# A helical minibinder against an O-methyltransferase dimerisation domain

Our starting design is a 91-residue minibinder with four helices, which lies across a largely helical surface of a Bacteroidota protein containing a plant O-methyltransferase dimerisation domain.

Target: METKALQPTPAAILQMGTGFWTSKVLLTAVQFELFTQLVKQPNQTAKDIKSKLDLKCTDRNTYDFLDCLSALGFLNREGLLETSRYSNTIDTGVFLDKAKLSYIRGLLEMQNEQGWNVWAKLDQGLKTGLIQHDVKNNG

Starting design: HNFEENYSEEAKENLRKEVKKMKRVVKVAKEYLESLGDEEESEEKMEELADALADLFGPPFAAMVEFFTRPYIERLIKELEDIIENWEKLL

A model of the two together, with the target as the first chain:
């Protein structure tokens, strides 16, 4: 029997410590209204999306962004390479399209606009004991 | 809109469960903000808000409610109220 004792791995630590990368990818897609665009016209290529969103980056930047969203489970991808076509999942078409009553974009925009700053001060709050109740501290 | 009118009863029940959690967060978040200035009351309301947030968003978001600013909590209330209003039209 070749079962080993528990061995250390950095995997969960690395995944959690870089989780803000994947969050920012989603928040950026929401900011760009990508999911609404894909409700209006499903199954678009990366070039179509780049044009519709007026992205000034390279084609490669666009492919990588969309493939990241697909790998995270927020888009469906069909086809190969430059001919790949992207569409919403059921959840992103329902909850991230601004034309739908089911829309939750405001919570995500809140995090992208305010959440980064609030959470960036966690270490300061813990180290100093100064609570971030702005009303009490600022008047 | 035509597509939104055909949600299954299962999907609607899922939305109702989330609306209930959202309403609790809104209620307790407002009470927490009103309690600021009374250390004992605000500490009690902070714990209630943390529990409500854990139920809605999961434990990590709730753990540091004390570090949330008034504008951040006010924005949360506003966005949740908008969602509740819209989702109730689907139900």
């Amino acid at each position: 029997m070749e079962t080993k004792a528990l061995q250390p791995t950095p995997a969960a630590i690395l995944q959690m410590g870089t989780g803000f990368w994947t969050s920012k990818v989603l928040l950026t897609a929401v900011q760009f209204e990508l999911f609404t665009q894909l409700v209006k016209q499903p199954n678009q290529t990366a070039k179509d999306i780049k044009s519709k969103l007026d992205l000034k980056c390279t084609d490669r930047n666009t492919y990588d962004f969309l493939d990241c969203l697909s790998a995270l489970g927020f888009l469906n991808r069909e086809g190969l390479l430059e001919t790949s076509r992207y569409s919403n999942t059921i959840d992103t078409g329902v909850f991230l399209d601004k034309a739908k009553l089911s829309y939750i974009r405001g919570l995500l925009e809140m995090q992208n606009e305010q959440g980064w700053n609030v959470w960036a001060k966690l270490d300061q709050g813990l180290k100093t004991g100064l609570i971030q109740h702005d009303v009490k501290n600022n008047g | 809109h035509n597509f939104e009118e055909n949600y299954s009863e299962e999907a609607k029940e899922n939305l109702r469960k989330e609306v209930k959690k959202m309403k609790r967060v809104v209620k307790v978040a407002k009470e927490y903000l009103e309690s600021l200035g009374d250390e004992e009351e605000s500490e009690e309301k902070m714990e209630e808000l943390a529990d409500a947030l854990a139920d809605l968003f999961g434990p990590p978001f709730a753990a540091m409610v004390e570090f949330f600013t008034r504008p951040y909590i006010e924005r949360l209330i506003k966005e949740l109220e908008d969602i509740i209003e819209n989702w109730e039209k689907l139900l």

The binder's helix 4 runs along the target from L101 to W119. Helix 3 meets the target's W119, L122 and I131, and the N-terminal loop reaches target residues K100 to S102. All structures and effects here come from a prediction model rather than measurement, and real binding may differ.

Each mutant is built on and compared with the parent sequence, the best design so far. Edits always name binder residues.

## Helix 4 and its approaches

The binder's Y72 lies against the target's M110, Q111, Q114, G115 and V118, hydrogen bonding to Q111 and W119, while K89 rests on target L101. Would Y72I/K89Y strengthen the grip? No, it is predicted to weaken it. Y89 still meets L101, but I72 reaches only Q114 and V118, and the binder's F61 and F68 leave target W119. A short, branched side chain probably cannot cover what the ring does.

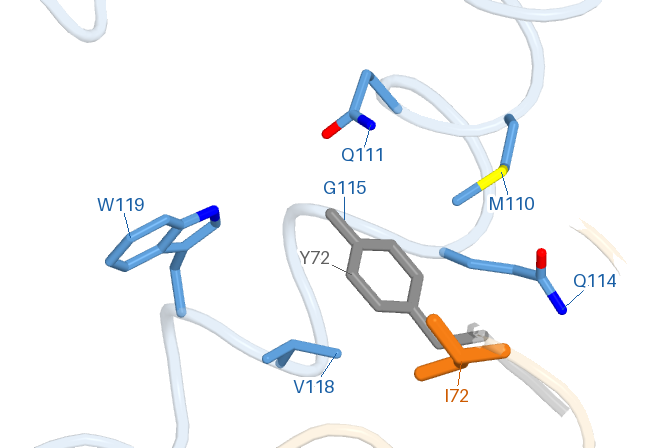
Y72I beside target M110, Q111, Q114 and V118, with the old side chain gray, the new one orange and the target's residues blue. Only one of the repeated predictions is pictured each time, with dashes for its possible hydrogen bonds; only those that persist from model to model count as bonds in the text.

The binder's E66 touches target I131 and makes a backbone hydrogen bond to H133. Does E66R/Y72Q, which also removes that tyrosine, impair binding? Yes, severely, in the prediction. R66 finds no lasting partner and Q72 keeps only target Q114. Glutamine can hydrogen bond but offers little nonpolar surface, and the charge reversal may add to the damage.

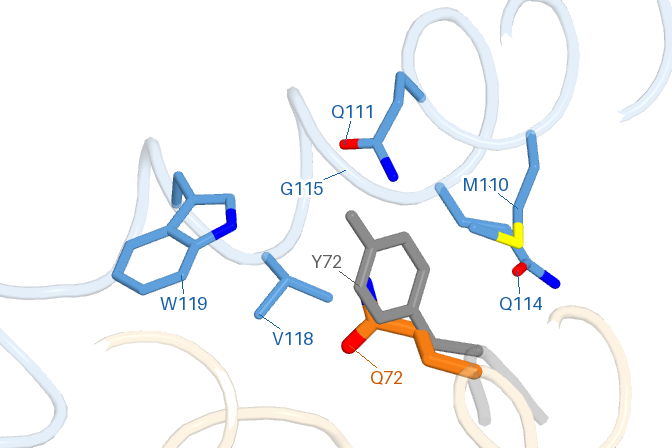
Y72Q with target M110, Q111, Q114 and W119.

Besides Y72, helix 4 carries P71, grazing target Q114 and D134; R75, lying on M110 and Q114 with a salt bridge to E113; and L90, on L101 and S102. Would P71I/Y72F/R75K/L90I make binding worse or better? Far worse, as modelled. The binder can no longer be placed reliably, so there are no contacts to explain why.

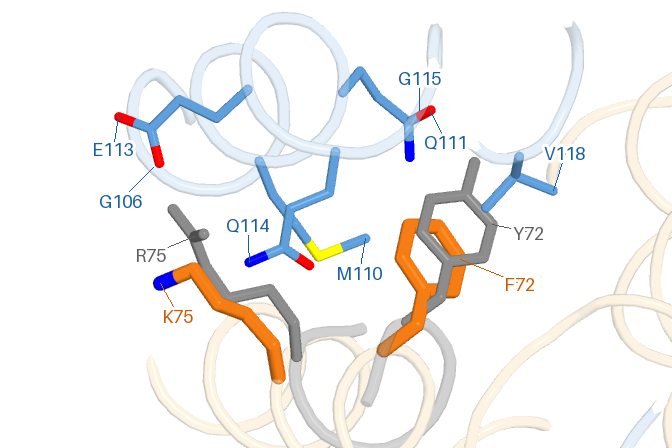
Y72F/R75K near target M110, Q111, E113 and Q114.

The binder's T69 sits against target D134. Does T69S/R75A, which also removes the bridging arginine, make a better or a worse binder? A worse one, by prediction. S69 just brushes target V135 and G139, and A75 retains only M110. Losing the charge pair with E113 is a plausible cause, since alanine has neither reach nor charge.

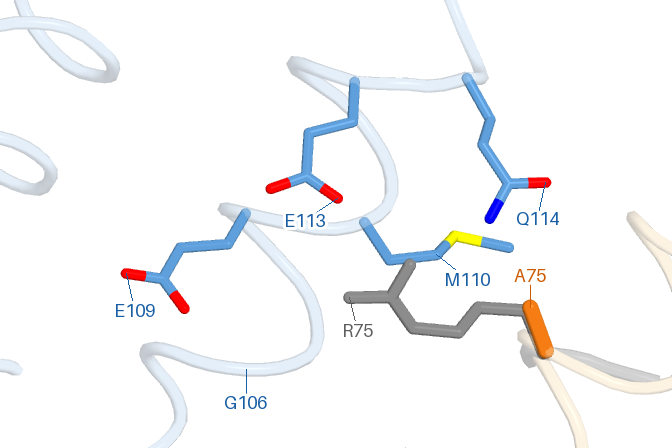
R75A opposite target M110, E113 and Q114.

## The N-terminal loop and the central helices

The binder's E4 touches target K100 and hydrogen bonds to the L101 backbone. L80 meets target L107, K89 meets L101, and Y32 has no steady partner. With E4Q/Y32R/L80I/K89Q, is binding tightened or loosened? Loosened, by the look of the model. Q89 holds L101, but Q4 hardly reaches it, I80 loses L107 and R32 stays unengaged. The small losses may add up.

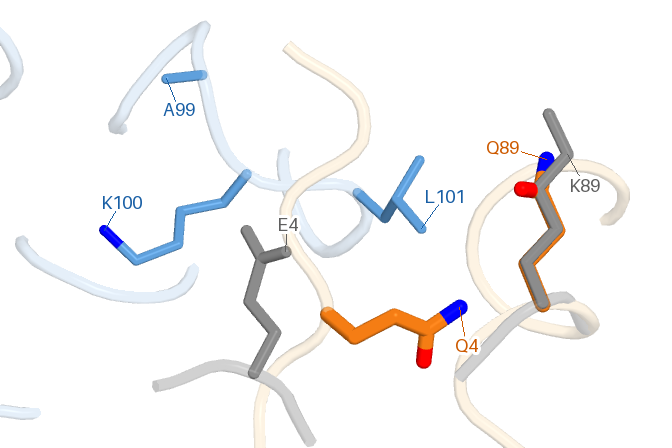
E4Q/K89Q around target K100 and L101.

Would E4M/Y72F strengthen the grip, given that E4 hydrogen bonds to target L101, and Y72 to Q111 and W119? No, the predicted grip weakens. F72 preserves most of the ring's packing but has no hydroxyl to offer. M4 disengages, and the binder's Y7 loses its bond to target S102. Either edit could be responsible.

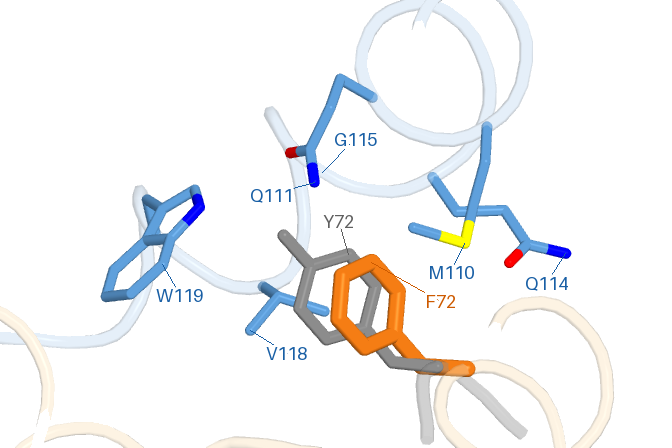
Y72F against target M110, Q114, G115 and V118.

The binder's F67 spreads over target L122, G125, L126 and Q132. L36 touches K136, E66 holds I131 and H133, and L76 lies on M110. Does L36F/E66S/F67L/L76E impair binding? Yes, it is expected to. F36 loses contact, S66 only skims I131 and Q132, and L67 keeps just L122 and G125. E76 still meets M110, though a carboxylate probably suits that greasy neighbour poorly.

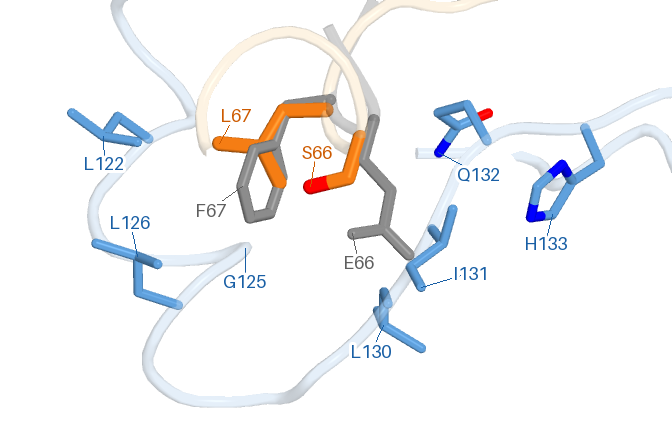
F67L/E66S near target L122, G125, I131 and Q132.

The binder's F61 rests on target W119, and R70 grazes D134 and V135. Would F61V/R70L make binding worse or better? Neither, as computed. V61 nearly lets go of W119, while L70 settles against target H133. Perhaps gain offsets loss, or perhaps neither contact matters much. The parent sequence stays.

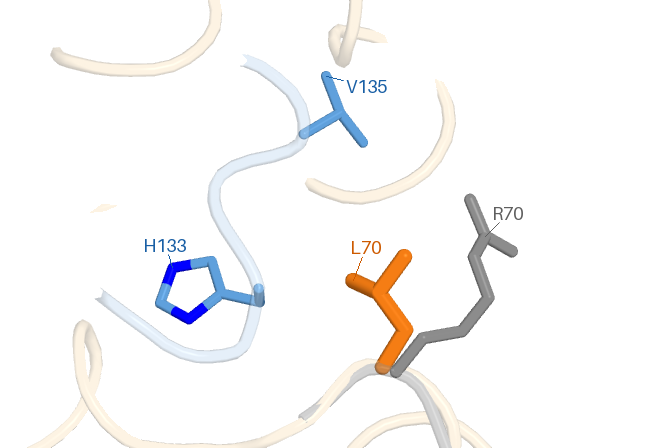
R70L beside target H133 and V135.

The binder's F57 meets target L107, E4 meets K100 and L101, Y32 is free, and Y72 spans M110 to W119. Does E4Y/Y32Q/F57M/Y72W make a better or a worse binder? A worse one, the model suggests. M57 keeps L107, but Y4 and Q32 hold nothing and W72 touches only M110. The binder's F67 also slips off target L122 and L126, so the larger indole may fit badly enough to disturb its neighbours.

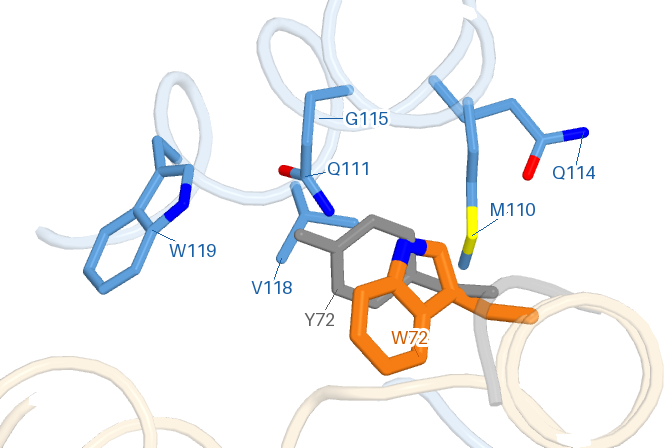
Y72W facing target M110, Q111, Q114 and W119.

## The edges of the nonpolar patches

The binder's A63 makes no steady contact, and E79 lies over target G106. With A63L/E79V, is binding tightened or loosened? Tightened, according to the prediction. L63 reaches target L122, V79 covers both G106 and L107, and the binder's M64 picks up V118. Both edits put hydrocarbon against nonpolar surface, which apparently outweighs Y72 losing its bond to W119 and L80 leaving L107. This mutant becomes the parent sequence.

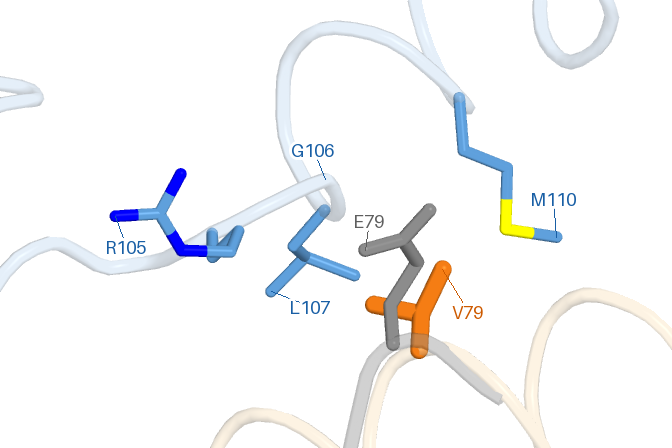
E79V over target G106 and L107.

Now V79 covers target G106 and L107, while the binder's F3, T69 and D82 have no steady partners. Would F3D/T69D/V79E/D82E strengthen the grip? No, a weaker grip is predicted. E79 retreats to G106, D69 grazes target Q132, and D3 and E82 stay free. Returning a charge to the nonpolar patch is a likely cost, even though the binder's L80 and I83 regain L107.

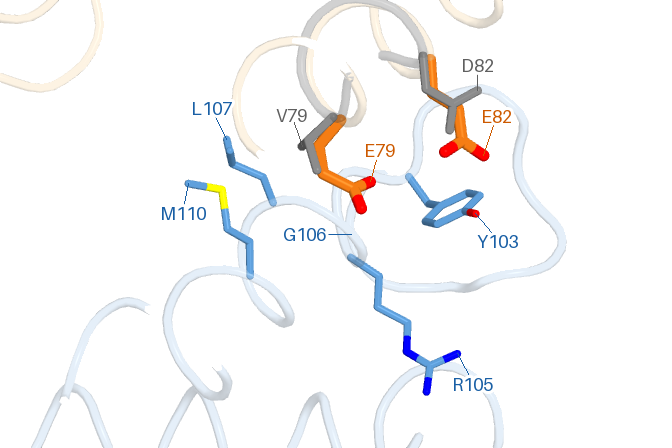
V79E/D82E near target R105, G106 and L107.

In the parent sequence, Y7 touches target V94 and hydrogen bonds to S102, and T69 remains unengaged. Does Y7F/T69S impair binding? No, predicted binding improves. F7 keeps V94 without the hydrogen bond, and S69 lightly touches target V135. The contacts do not explain the gain, but the earlier setback with T69S/R75A now points more toward the arginine. Both edits are carried forward.

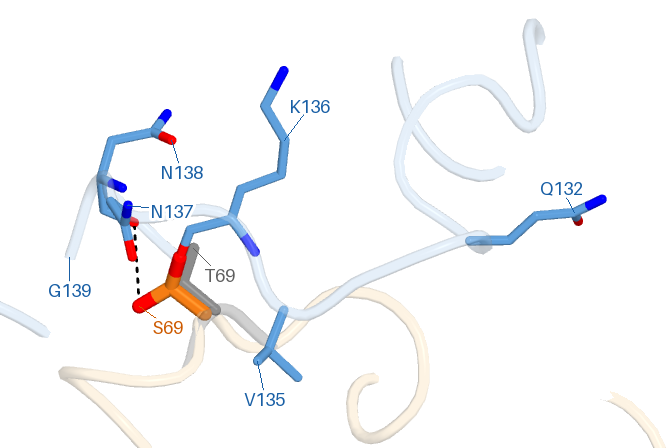
T69S near target Q132, V135 and K136.

The binder's F3 now touches target V94. F61 rests on W119, M64 on V118, W119 and L122, and V79 on G106 and L107. Would F3S/F61A/M64A/V79E make binding worse or better? Worse, in the model. S3 detaches, A61 barely reaches W119, A64 keeps only W119, and E79 again gives up L107. Nonpolar contact thins in several places, so no single edit can be blamed, though V79E recurs.

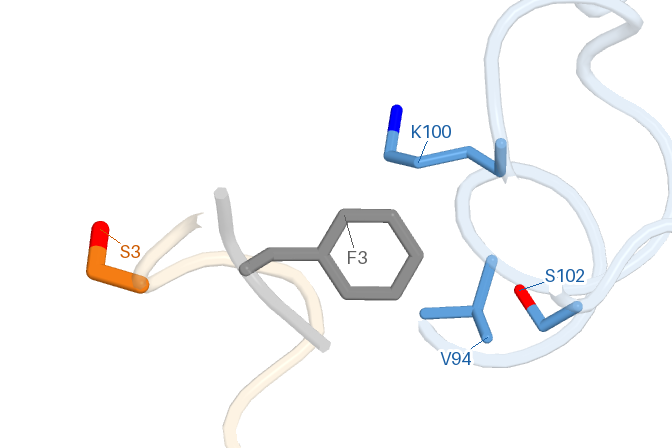
F3S near target V94, K100 and S102.

## Helix 3 and its neighbours

The binder's F68 lies on target V118 and W119. L36 touches V135, S69 grazes it, and P71 is free. Does L36R/F68Y/S69Y/P71Y make a better or a worse binder? A much worse one, as computed. R36 loses contact, Y68 keeps only V118, Y69 skims target I131, and Y71 finds nothing. Clustered tyrosines and the lost proline may distort the turn into helix 4, an idea that fits the binder's F67 shifting from target I131 to G129 and Q132.

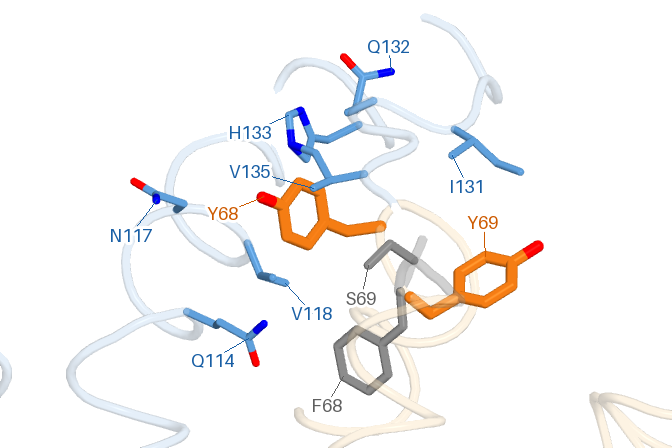
F68Y/S69Y among target V118, I131 and V135.

Here the binder's Y32 touches target V135, F57 touches L107, and I83 lies on I104 and R105. R75 covers M110, pairs with E113 and hydrogen bonds to Q114. With Y32I/F57Y/R75V/I83P, is binding tightened or loosened? Greatly loosened, by prediction. Y57 keeps L107, but I32 and P83 disengage and V75 retains only M110. The salt bridge is gone, and a proline within helix 4 probably disrupts its backbone hydrogen bonding.

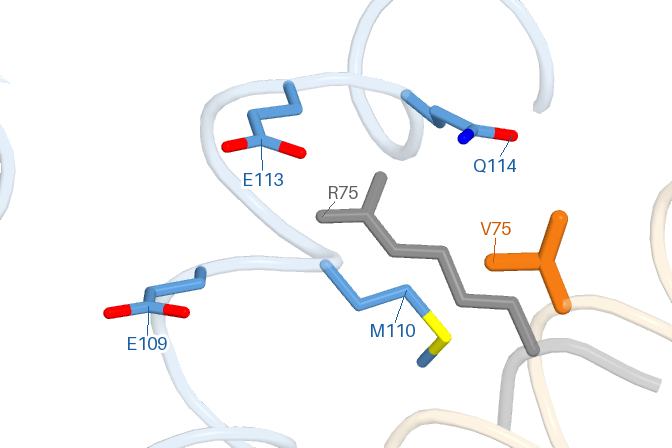
R75V opposite target M110, E113 and Q114.

In the parent sequence, E5 has no steady partner, and F67 lies on target G125, L126 and I131. Would E5V/F67M strengthen the grip? No, the modelled grip weakens. V5 reaches target V94 and K100, and M67 touches K121 and I131. Meanwhile the binder's F3 leaves V94 and L63 leaves L122, so the new contacts may simply displace useful ones.

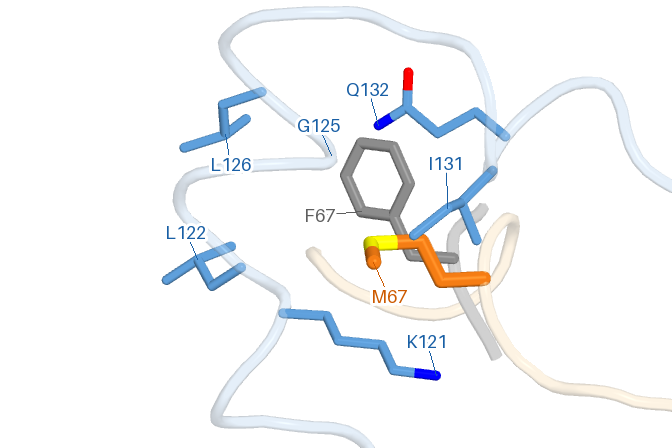
F67M near target K121, G125, L126 and I131.

The binder's E4 is by now unengaged. M64 touches target V118, W119 and L122, F67 touches G125, L126 and I131, and F68 touches V118 and W119. Does E4D/M64A/F67M/F68M impair binding? No, it is predicted to improve it. A64 keeps W119, D4 grazes V94, and M68 skims V118 and V135. M67 now stretches across V118, W119, K121, L122 and I131, and the binder's S42 gains a hydrogen bond to target K136.

M64A and F67M each appeared in a mutant that fared worse. Together, perhaps helped by F68M, they may let the flexible methionine occupy space its neighbours vacate, though no mutant isolates this. All these edits are kept.

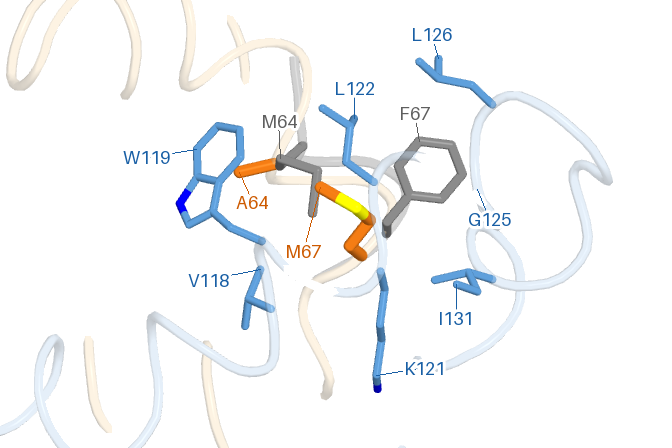
F67M/M64A against target V118, W119, K121, L122 and I131.

## The whole interface

That mutant is the best design, with a confidently modelled interface and far better predicted binding than the start. It carries E4D/Y7F/A63L/M64A/F67M/F68M/T69S/E79V.

Final design: HNFDENFSEEAKENLRKEVKKMKRVVKVAKEYLESLGDEEESEEKMEELADALADLFGPPFALAVEMMSRPYIERLIKVLEDIIENWEKLL

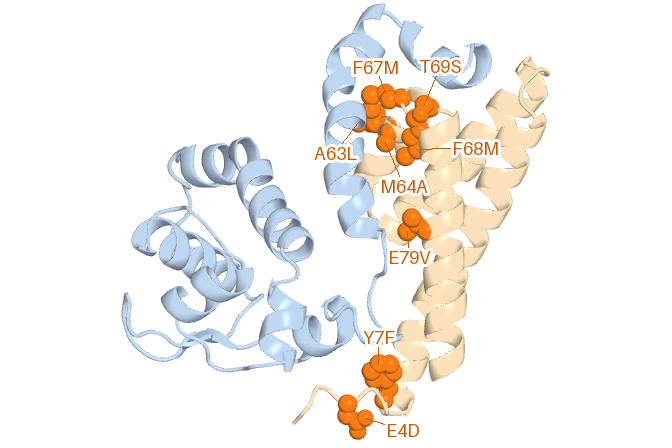
The final complex, with the target pale blue, the binder pale orange and side chains that differ from the start as orange spheres.

What does this target want? Since edits always came in groups, the answers are inferences. At the centre, the predictions favor tyrosine at binder position 72, packing over target M110, Q114 and V118 and hydrogen bonding to Q111, and arginine at 75, pairing with E113. Every mutant replacing either fared worse.

On one side, they favor nonpolar residues along the target's I104 to M110 stretch, namely the binder's F57, L76, V79 and I83. On the other, around target W119 and L122, fit seems to count more than bulk, with leucine at binder position 63, alanine at 64 and methionine at 67 and 68 working as a set.

At the periphery, the favored design sets F3 against target V39 and I90, F7 against V94, W87 against F95 and S102, and L90 against L101 and S102, while E5 hydrogen bonds to L101 and S102. The predictions argue against glutamate at binder positions 76 and 79, proline in the middle of helix 4, and bulky rings crowded into the turn before it.